Mutating a nanobody against an Actinoplanes CdiI domain protein

The starting design was a 119-residue nanobody that sat on a mostly helical face of its target, a CdiI immunity protein domain-containing protein from Actinoplanes. All structures and binding outcomes here came from computer prediction, and none was measured.

Target sequence: MAELEARSALQKVRDLLQSYVMDAGGMQGVRAEFEHTAQATTRFLRQELDALESVLADELPPGTLLRLVEDDANWGLDDPSDAGAAAFLREVADILRSVIDSAR

Starting nanobody: EVQLVESGGGLVQPGGSLRLSCAASGRTSGIILMGWFRQAPGQEREFVALIKIINGLTDYSDSAKGRFTISRDNAKNTVYLQMNSLKPEDTGVYFCAARVKGGPSSFYWGQGTQVTVSS

Numbering runs sequentially along each chain and follows no antibody scheme. The binder's Leu33, Leu50, Lys52, Leu57 and Asp59 gathered around target Phe44, with salt bridges from Lys52 to target Glu48 and from Asp59 to target Arg43. The tip of CDR2 rested on target Asp15 and Gln18, while CDR3 lay along the target helix carrying Glu33, His36 and Ala40. Each variant was compared with the reference, meaning the best design up to that point.

Introduced into CDR3, R99Q was a large improvement for predicted binding. The arginine had formed a salt bridge with target Glu33 and leaned on His36. Glutamine kept the His36 contact and hydrogen-bonded to both backbone and side chain of target Glu33 and Thr37. A shorter amide that both donates and accepts hydrogen bonds probably suited this helix better. This variant became the reference.

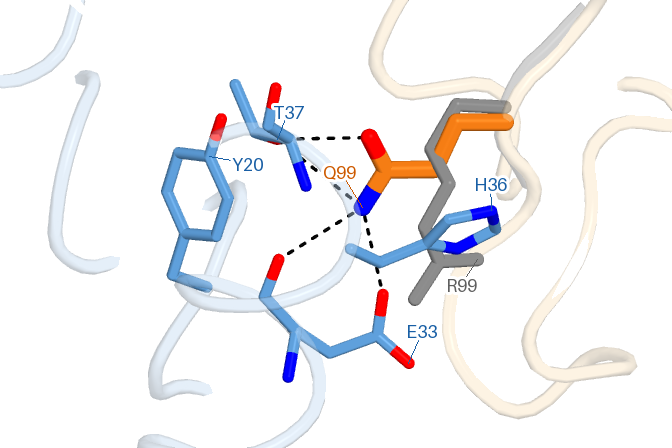
R99Q, with the old side chain gray, the new one orange, and target Tyr20, Glu33, His36 and Thr37 blue. Only one of the repeated predictions is pictured each time, with dashes for its possible hydrogen bonds; the text follows the consensus of the predictions, so the two can differ.

Within the same loop, F107Q decreased predicted affinity. Phenylalanine had rested on target Ala40 and made a backbone hydrogen bond to His36, whereas glutamine only grazed target Gln39. Binder Ser105 and Ser106 also lost their bonds to His36, suggesting that the ring helped seat this stretch.

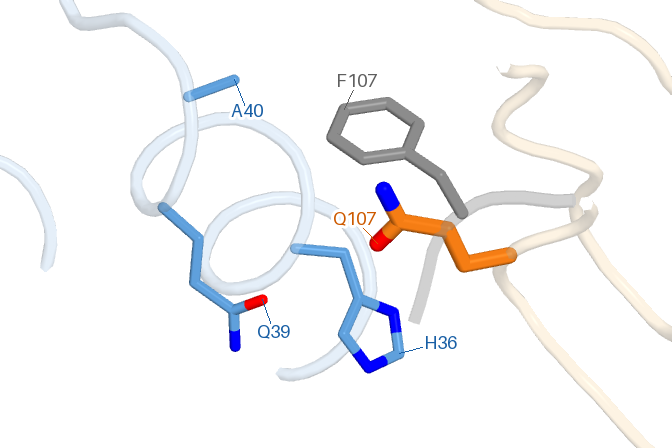
F107Q beside target His36, Gln39 and Ala40.

With L50Y in CDR2, the binder was predicted to underperform the reference. Leucine had touched target Phe44, and tyrosine reached Ala40 and Thr41 as well. However, binder Ser106 and Phe107 lost their backbone bonds to target His36, so the added bulk may have nudged CDR3 out of place.

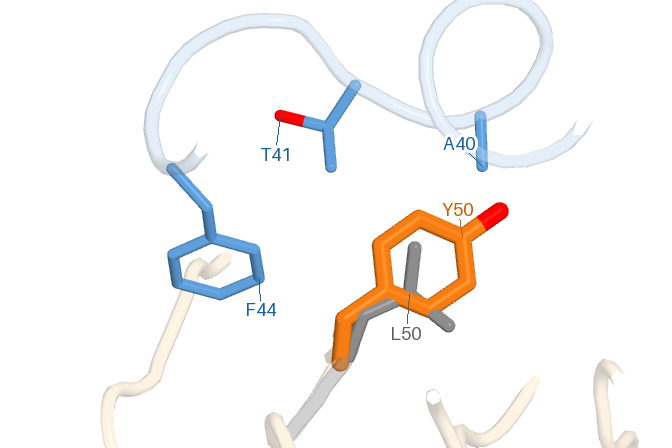
L50Y beside target Ala40, Thr41 and Phe44.

Computationally, the binder carrying T58S, G102R and S105T bound far less favorably than the reference. In CDR2, position 58 stayed marginal. In CDR3, Arg102 traded glycine's backbone bond to target Glu33 for contacts with Asp23 and Ala24, and Thr105 kept the bond to target His36. Binder Gln99 lost part of its hold on target Thr37, a possible cost that cannot be assigned to any one mutation.

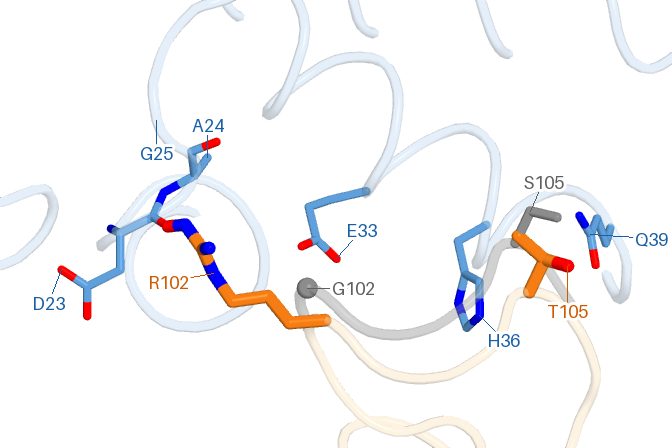
G102R and S105T with target Asp23, Ala24, Glu33 and His36.

Together, I51V, D59S and G103I were a large setback for predicted binding. Positions 51 and 103 had little target contact before or after. Ser59 kept aspartate's hydrogen bond to target Thr41 but lost the Arg43 salt bridge, and binder Lys101 lost its bonds to the target backbone at Ser19 and Met22. The individual effects could not be separated.

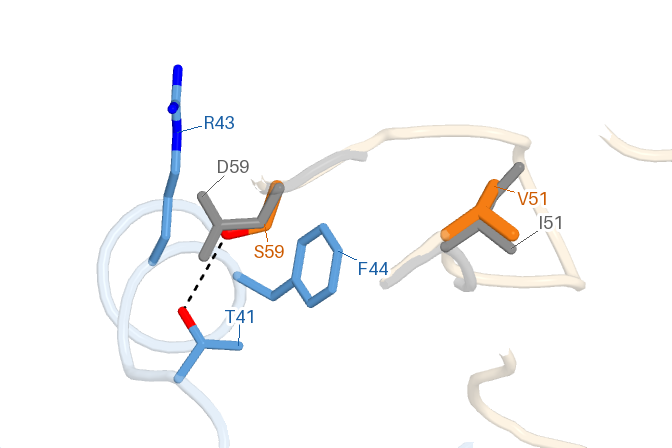
D59S and I51V with target Thr41, Arg43 and Phe44.

On its own, the G102S change sharply decreased predicted affinity. Serine preserved the backbone bond to target Glu33, but binder Lys101 slipped off that residue, and Ser106 and Phe107 lost their bonds to target His36. Serine may have shifted the loop, though the local contacts did not show why.

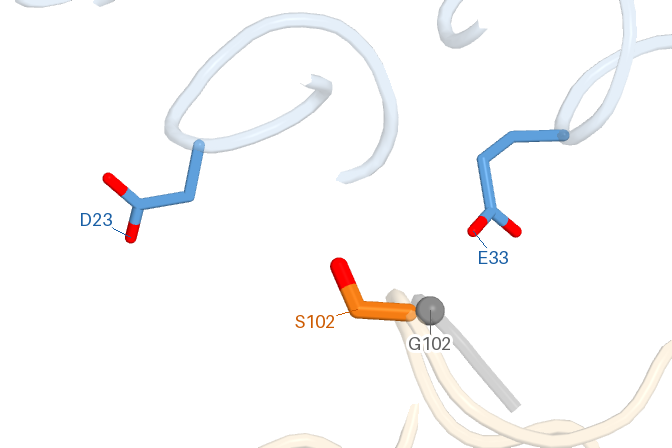
G102S beside target Asp23 and Glu33.

When D59W was assessed, the modelled binder fell far short of the reference. Aspartate had fitted against target Thr41, Arg43 and Phe44. The variant could not be placed reliably, so its contacts are unknown, but tryptophan was plausibly too large for that partly polar site.

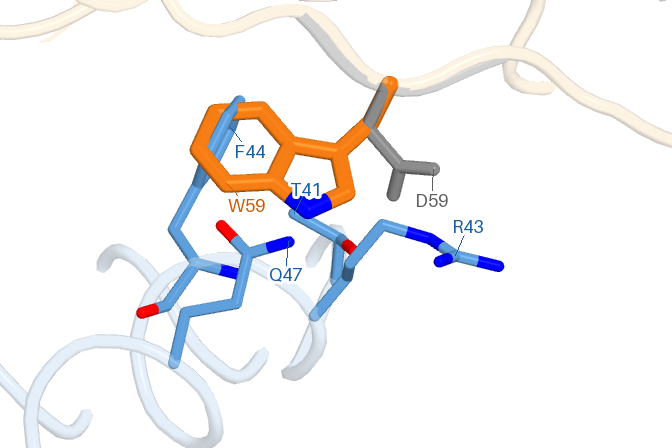
D59W laid onto the earlier design's pose, with target Thr41, Arg43, Phe44 and Gln47.

In the calculations, the binder with T58L, D59Y and Q99N bound much less favorably than the reference, again without a trustworthy pose. Thr58 had been peripheral. A ring at 59 may have crowded the site, or the shorter amide at 99 may have failed to reach target Glu33 and Thr37, but both ideas are guesses.

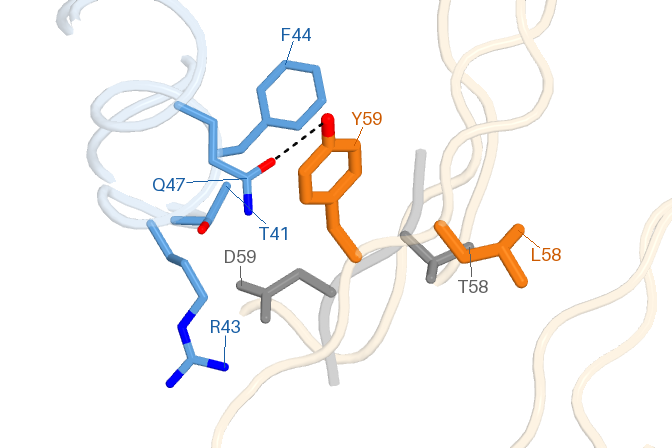
D59Y and T58L with target Thr41, Arg43, Phe44 and Gln47.

Placed in CDR3, S106A was neutral for predicted binding. Serine's backbone bond to target His36 gave way to a glancing contact, so that bond alone seemed dispensable. The reference still carried only R99Q.

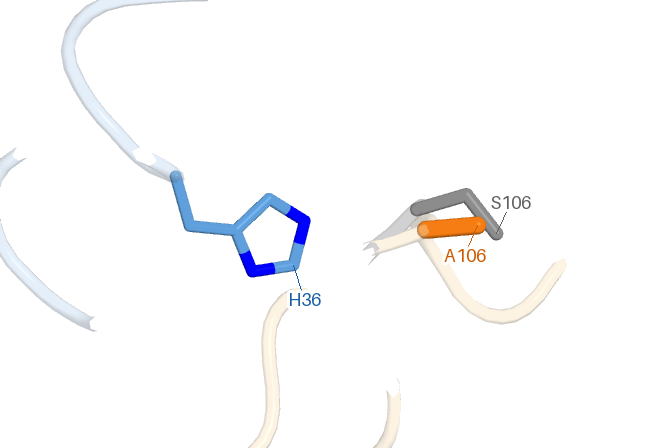
S106A beside target His36.

The combination of K52M, N55S and G102N increased predicted affinity. Met52 gave up lysine's salt bridge to target Glu48 and lay against Tyr20 as well as Phe44, a natural setting for a flexible hydrophobic side chain. Ser55 stayed on target Asp15 without asparagine's hydrogen bond. Asn102 kept the backbone bond to target Glu33 and added a bond to the backbone of Asp23. None could be credited alone, but glycine was evidently not essential at 102. All three entered the reference.

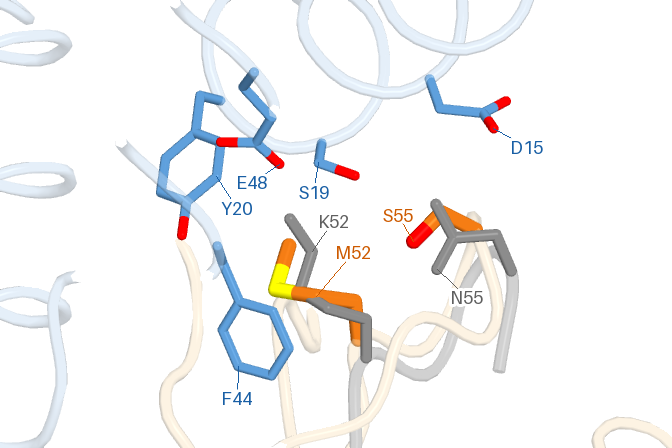
K52M and N55S with target Asp15, Tyr20, Phe44 and Glu48.

With L57E in CDR2, the binder was predicted to outperform this new reference. Like leucine, glutamate lay against target Phe44, but it also formed a salt bridge with target Arg7, which probably explains the gain. Binder Asp59 lost its salt bridge to target Arg43, so that pairing appeared optional. L57E was carried forward.

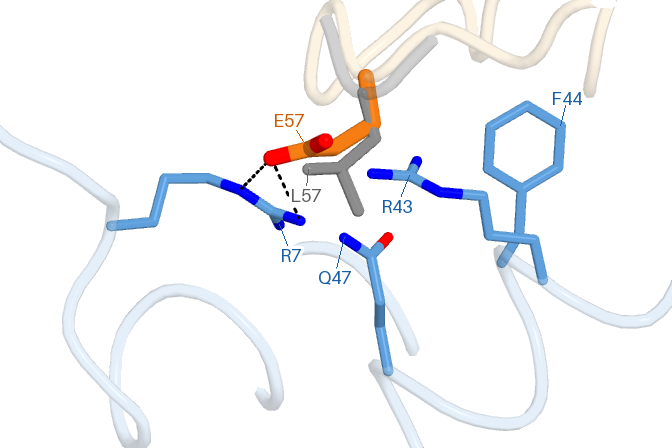
L57E with target Arg7, Arg43, Phe44 and Gln47.

As modelled, the binder carrying L50V, I54L and D59E bound less favorably than the reference. The shorter Val50 no longer reached target Phe44, and Leu54 kept target Asp15 and Gln18 but lost Ser19. Glu59 restored the salt bridge to target Arg43 while giving up the Thr41 hydrogen bond and the Phe44 contact. Thinner cover around Phe44 was one plausible cause.

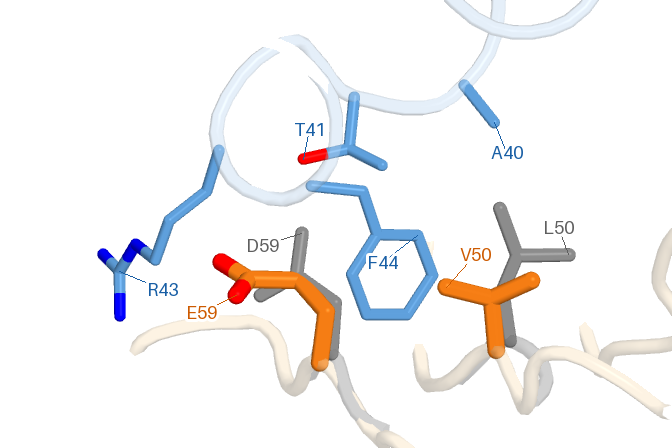
D59E and L50V with target Ala40, Thr41, Arg43 and Phe44.

Introduced into CDR3, S105V was a neutral change for computed binding. Valine only brushed target His36, where serine had made a backbone bond, and binder Phe107 lost its bond there too. New contacts from binder Ser106 to target His36 and Gln39 may have compensated.

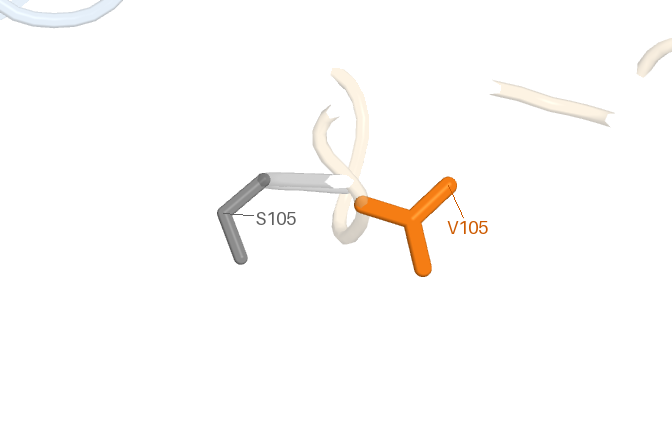
The binder's S105V mutation in close-up.

Within CDR2, I53W left predicted affinity about the same. Neither isoleucine nor tryptophan made lasting contact with the target, which is presumably why the bulk was tolerated.

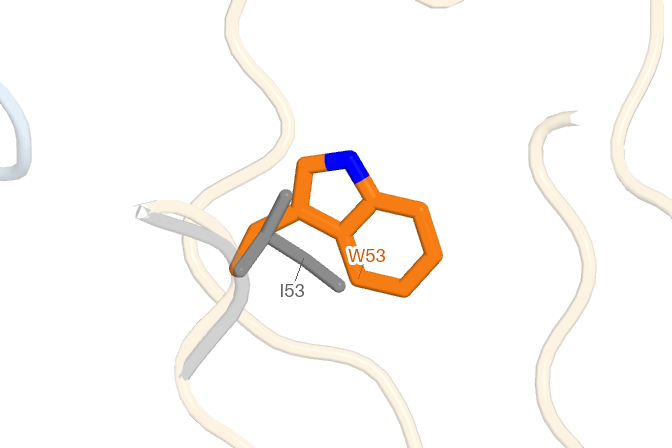
The binder's I53W mutation in close-up.

With G103S in CDR3, the modelled binder performed like the reference. Glycine had skimmed target Glu33, and serine skimmed both Glu33 and His36. Binder Ser105 and Phe107 lost their bonds to His36 while Ser106 gained one to target Gln39, apparently an even trade. None of these neutral mutations was kept.

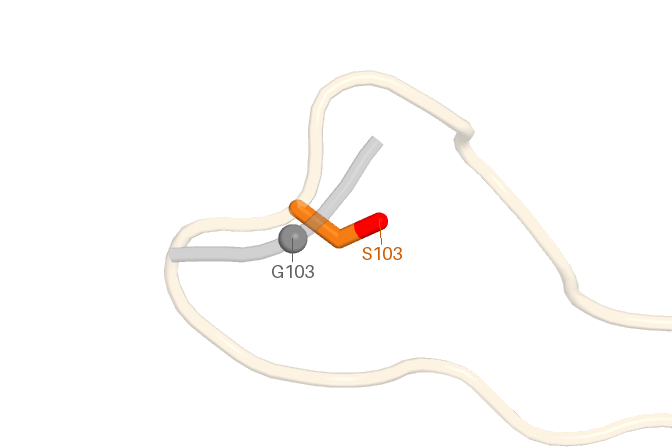
The binder's G103S mutation in close-up.

Computationally, the variant with S55N, K101R and S106G bound less favorably than the reference. Asn55 regained its hydrogen bond to target Asp15 but lost touch with Arg7, and position 106 stayed peripheral. Arg101 kept lysine's bonds to the target backbone at Gln18, Ser19 and Met22, yet no longer rested on Tyr20 and Ala24. Binder Met52 also lost Tyr20, so poorer packing there may have contributed, whichever mutation caused it.

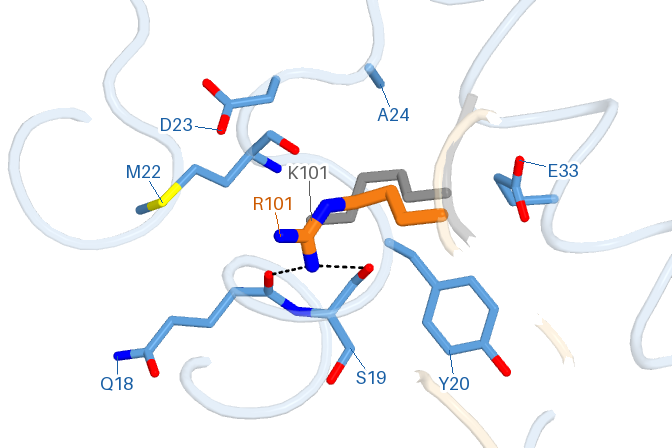
K101R with target Gln18, Ser19, Tyr20, Met22 and Ala24.

Introduced together, S55L, E57S and F107Y were a large setback for predicted binding. Leu55 left target Arg7 and spread across Arg14, Asp15 and Gln18. Ser57 stayed on target Phe44 but exchanged the Arg7 salt bridge for hydrogen bonds to Asp15, while Tyr107 sat much as phenylalanine had. Losing Arg7 may have mattered, although contacts shifted elsewhere too and no mutation was isolated.

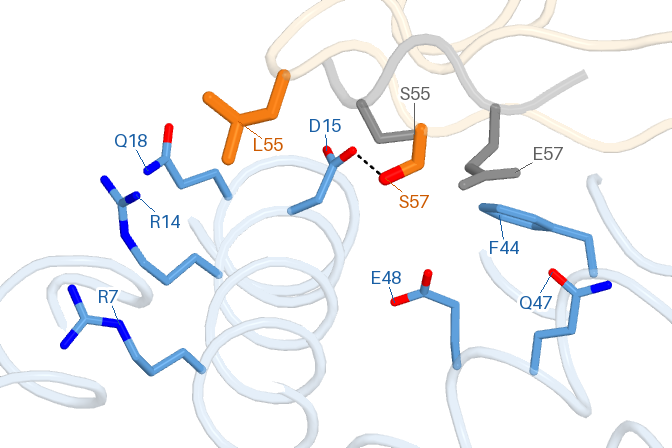
E57S and S55L with target Arg7, Arg14, Asp15, Gln18 and Phe44.

The best design overall carried K52M, N55S, L57E, R99Q and G102N. It had a confidently modelled interface and was predicted to bind far better than the starting nanobody.

Final sequence: EVQLVESGGGLVQPGGSLRLSCAASGRTSGIILMGWFRQAPGQEREFVALIMIISGETDYSDSAKGRFTISRDNAKNTVYLQMNSLKPEDTGVYFCAAQVKNGPSSFYWGQGTQVTVSS

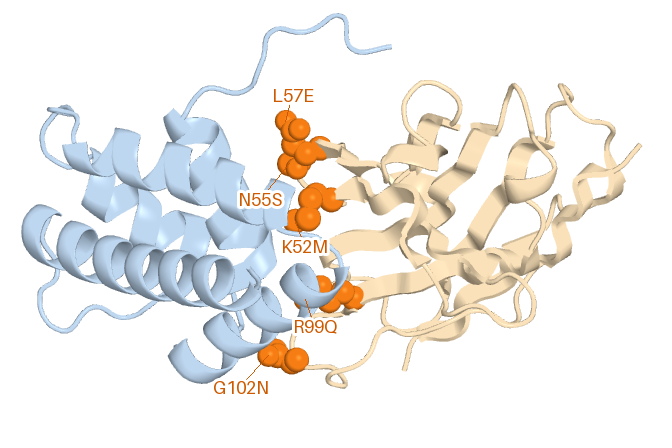
The final complex, with the target pale blue, the binder pale orange, and side chains that differ from the start as orange spheres.

Against this target, the predictions favored a CDR2 that surrounds target Phe44: leucine at binder position 50, methionine at 52, a glutamate at 57 that also reaches target Arg7, and a compact aspartate at 59. In CDR3 they favored glutamine at 99 to hydrogen-bond with target Glu33 and Thr37, lysine at 101 and asparagine at 102 to engage the target backbone, and phenylalanine at 107 over target His36 and Ala40. Support for Met52, Ser55, Lys101 and Asn102 came only from combined mutations.

The predictions disfavored large rings at binder positions 50 and 59, serine at 102 and glutamine at 107, while single mutations at 53, 103, 105 and 106 made little difference. Salt bridges were best judged site by site, since the design improved while losing those to target Glu33, Glu48 and Arg43 and gaining one to Arg7.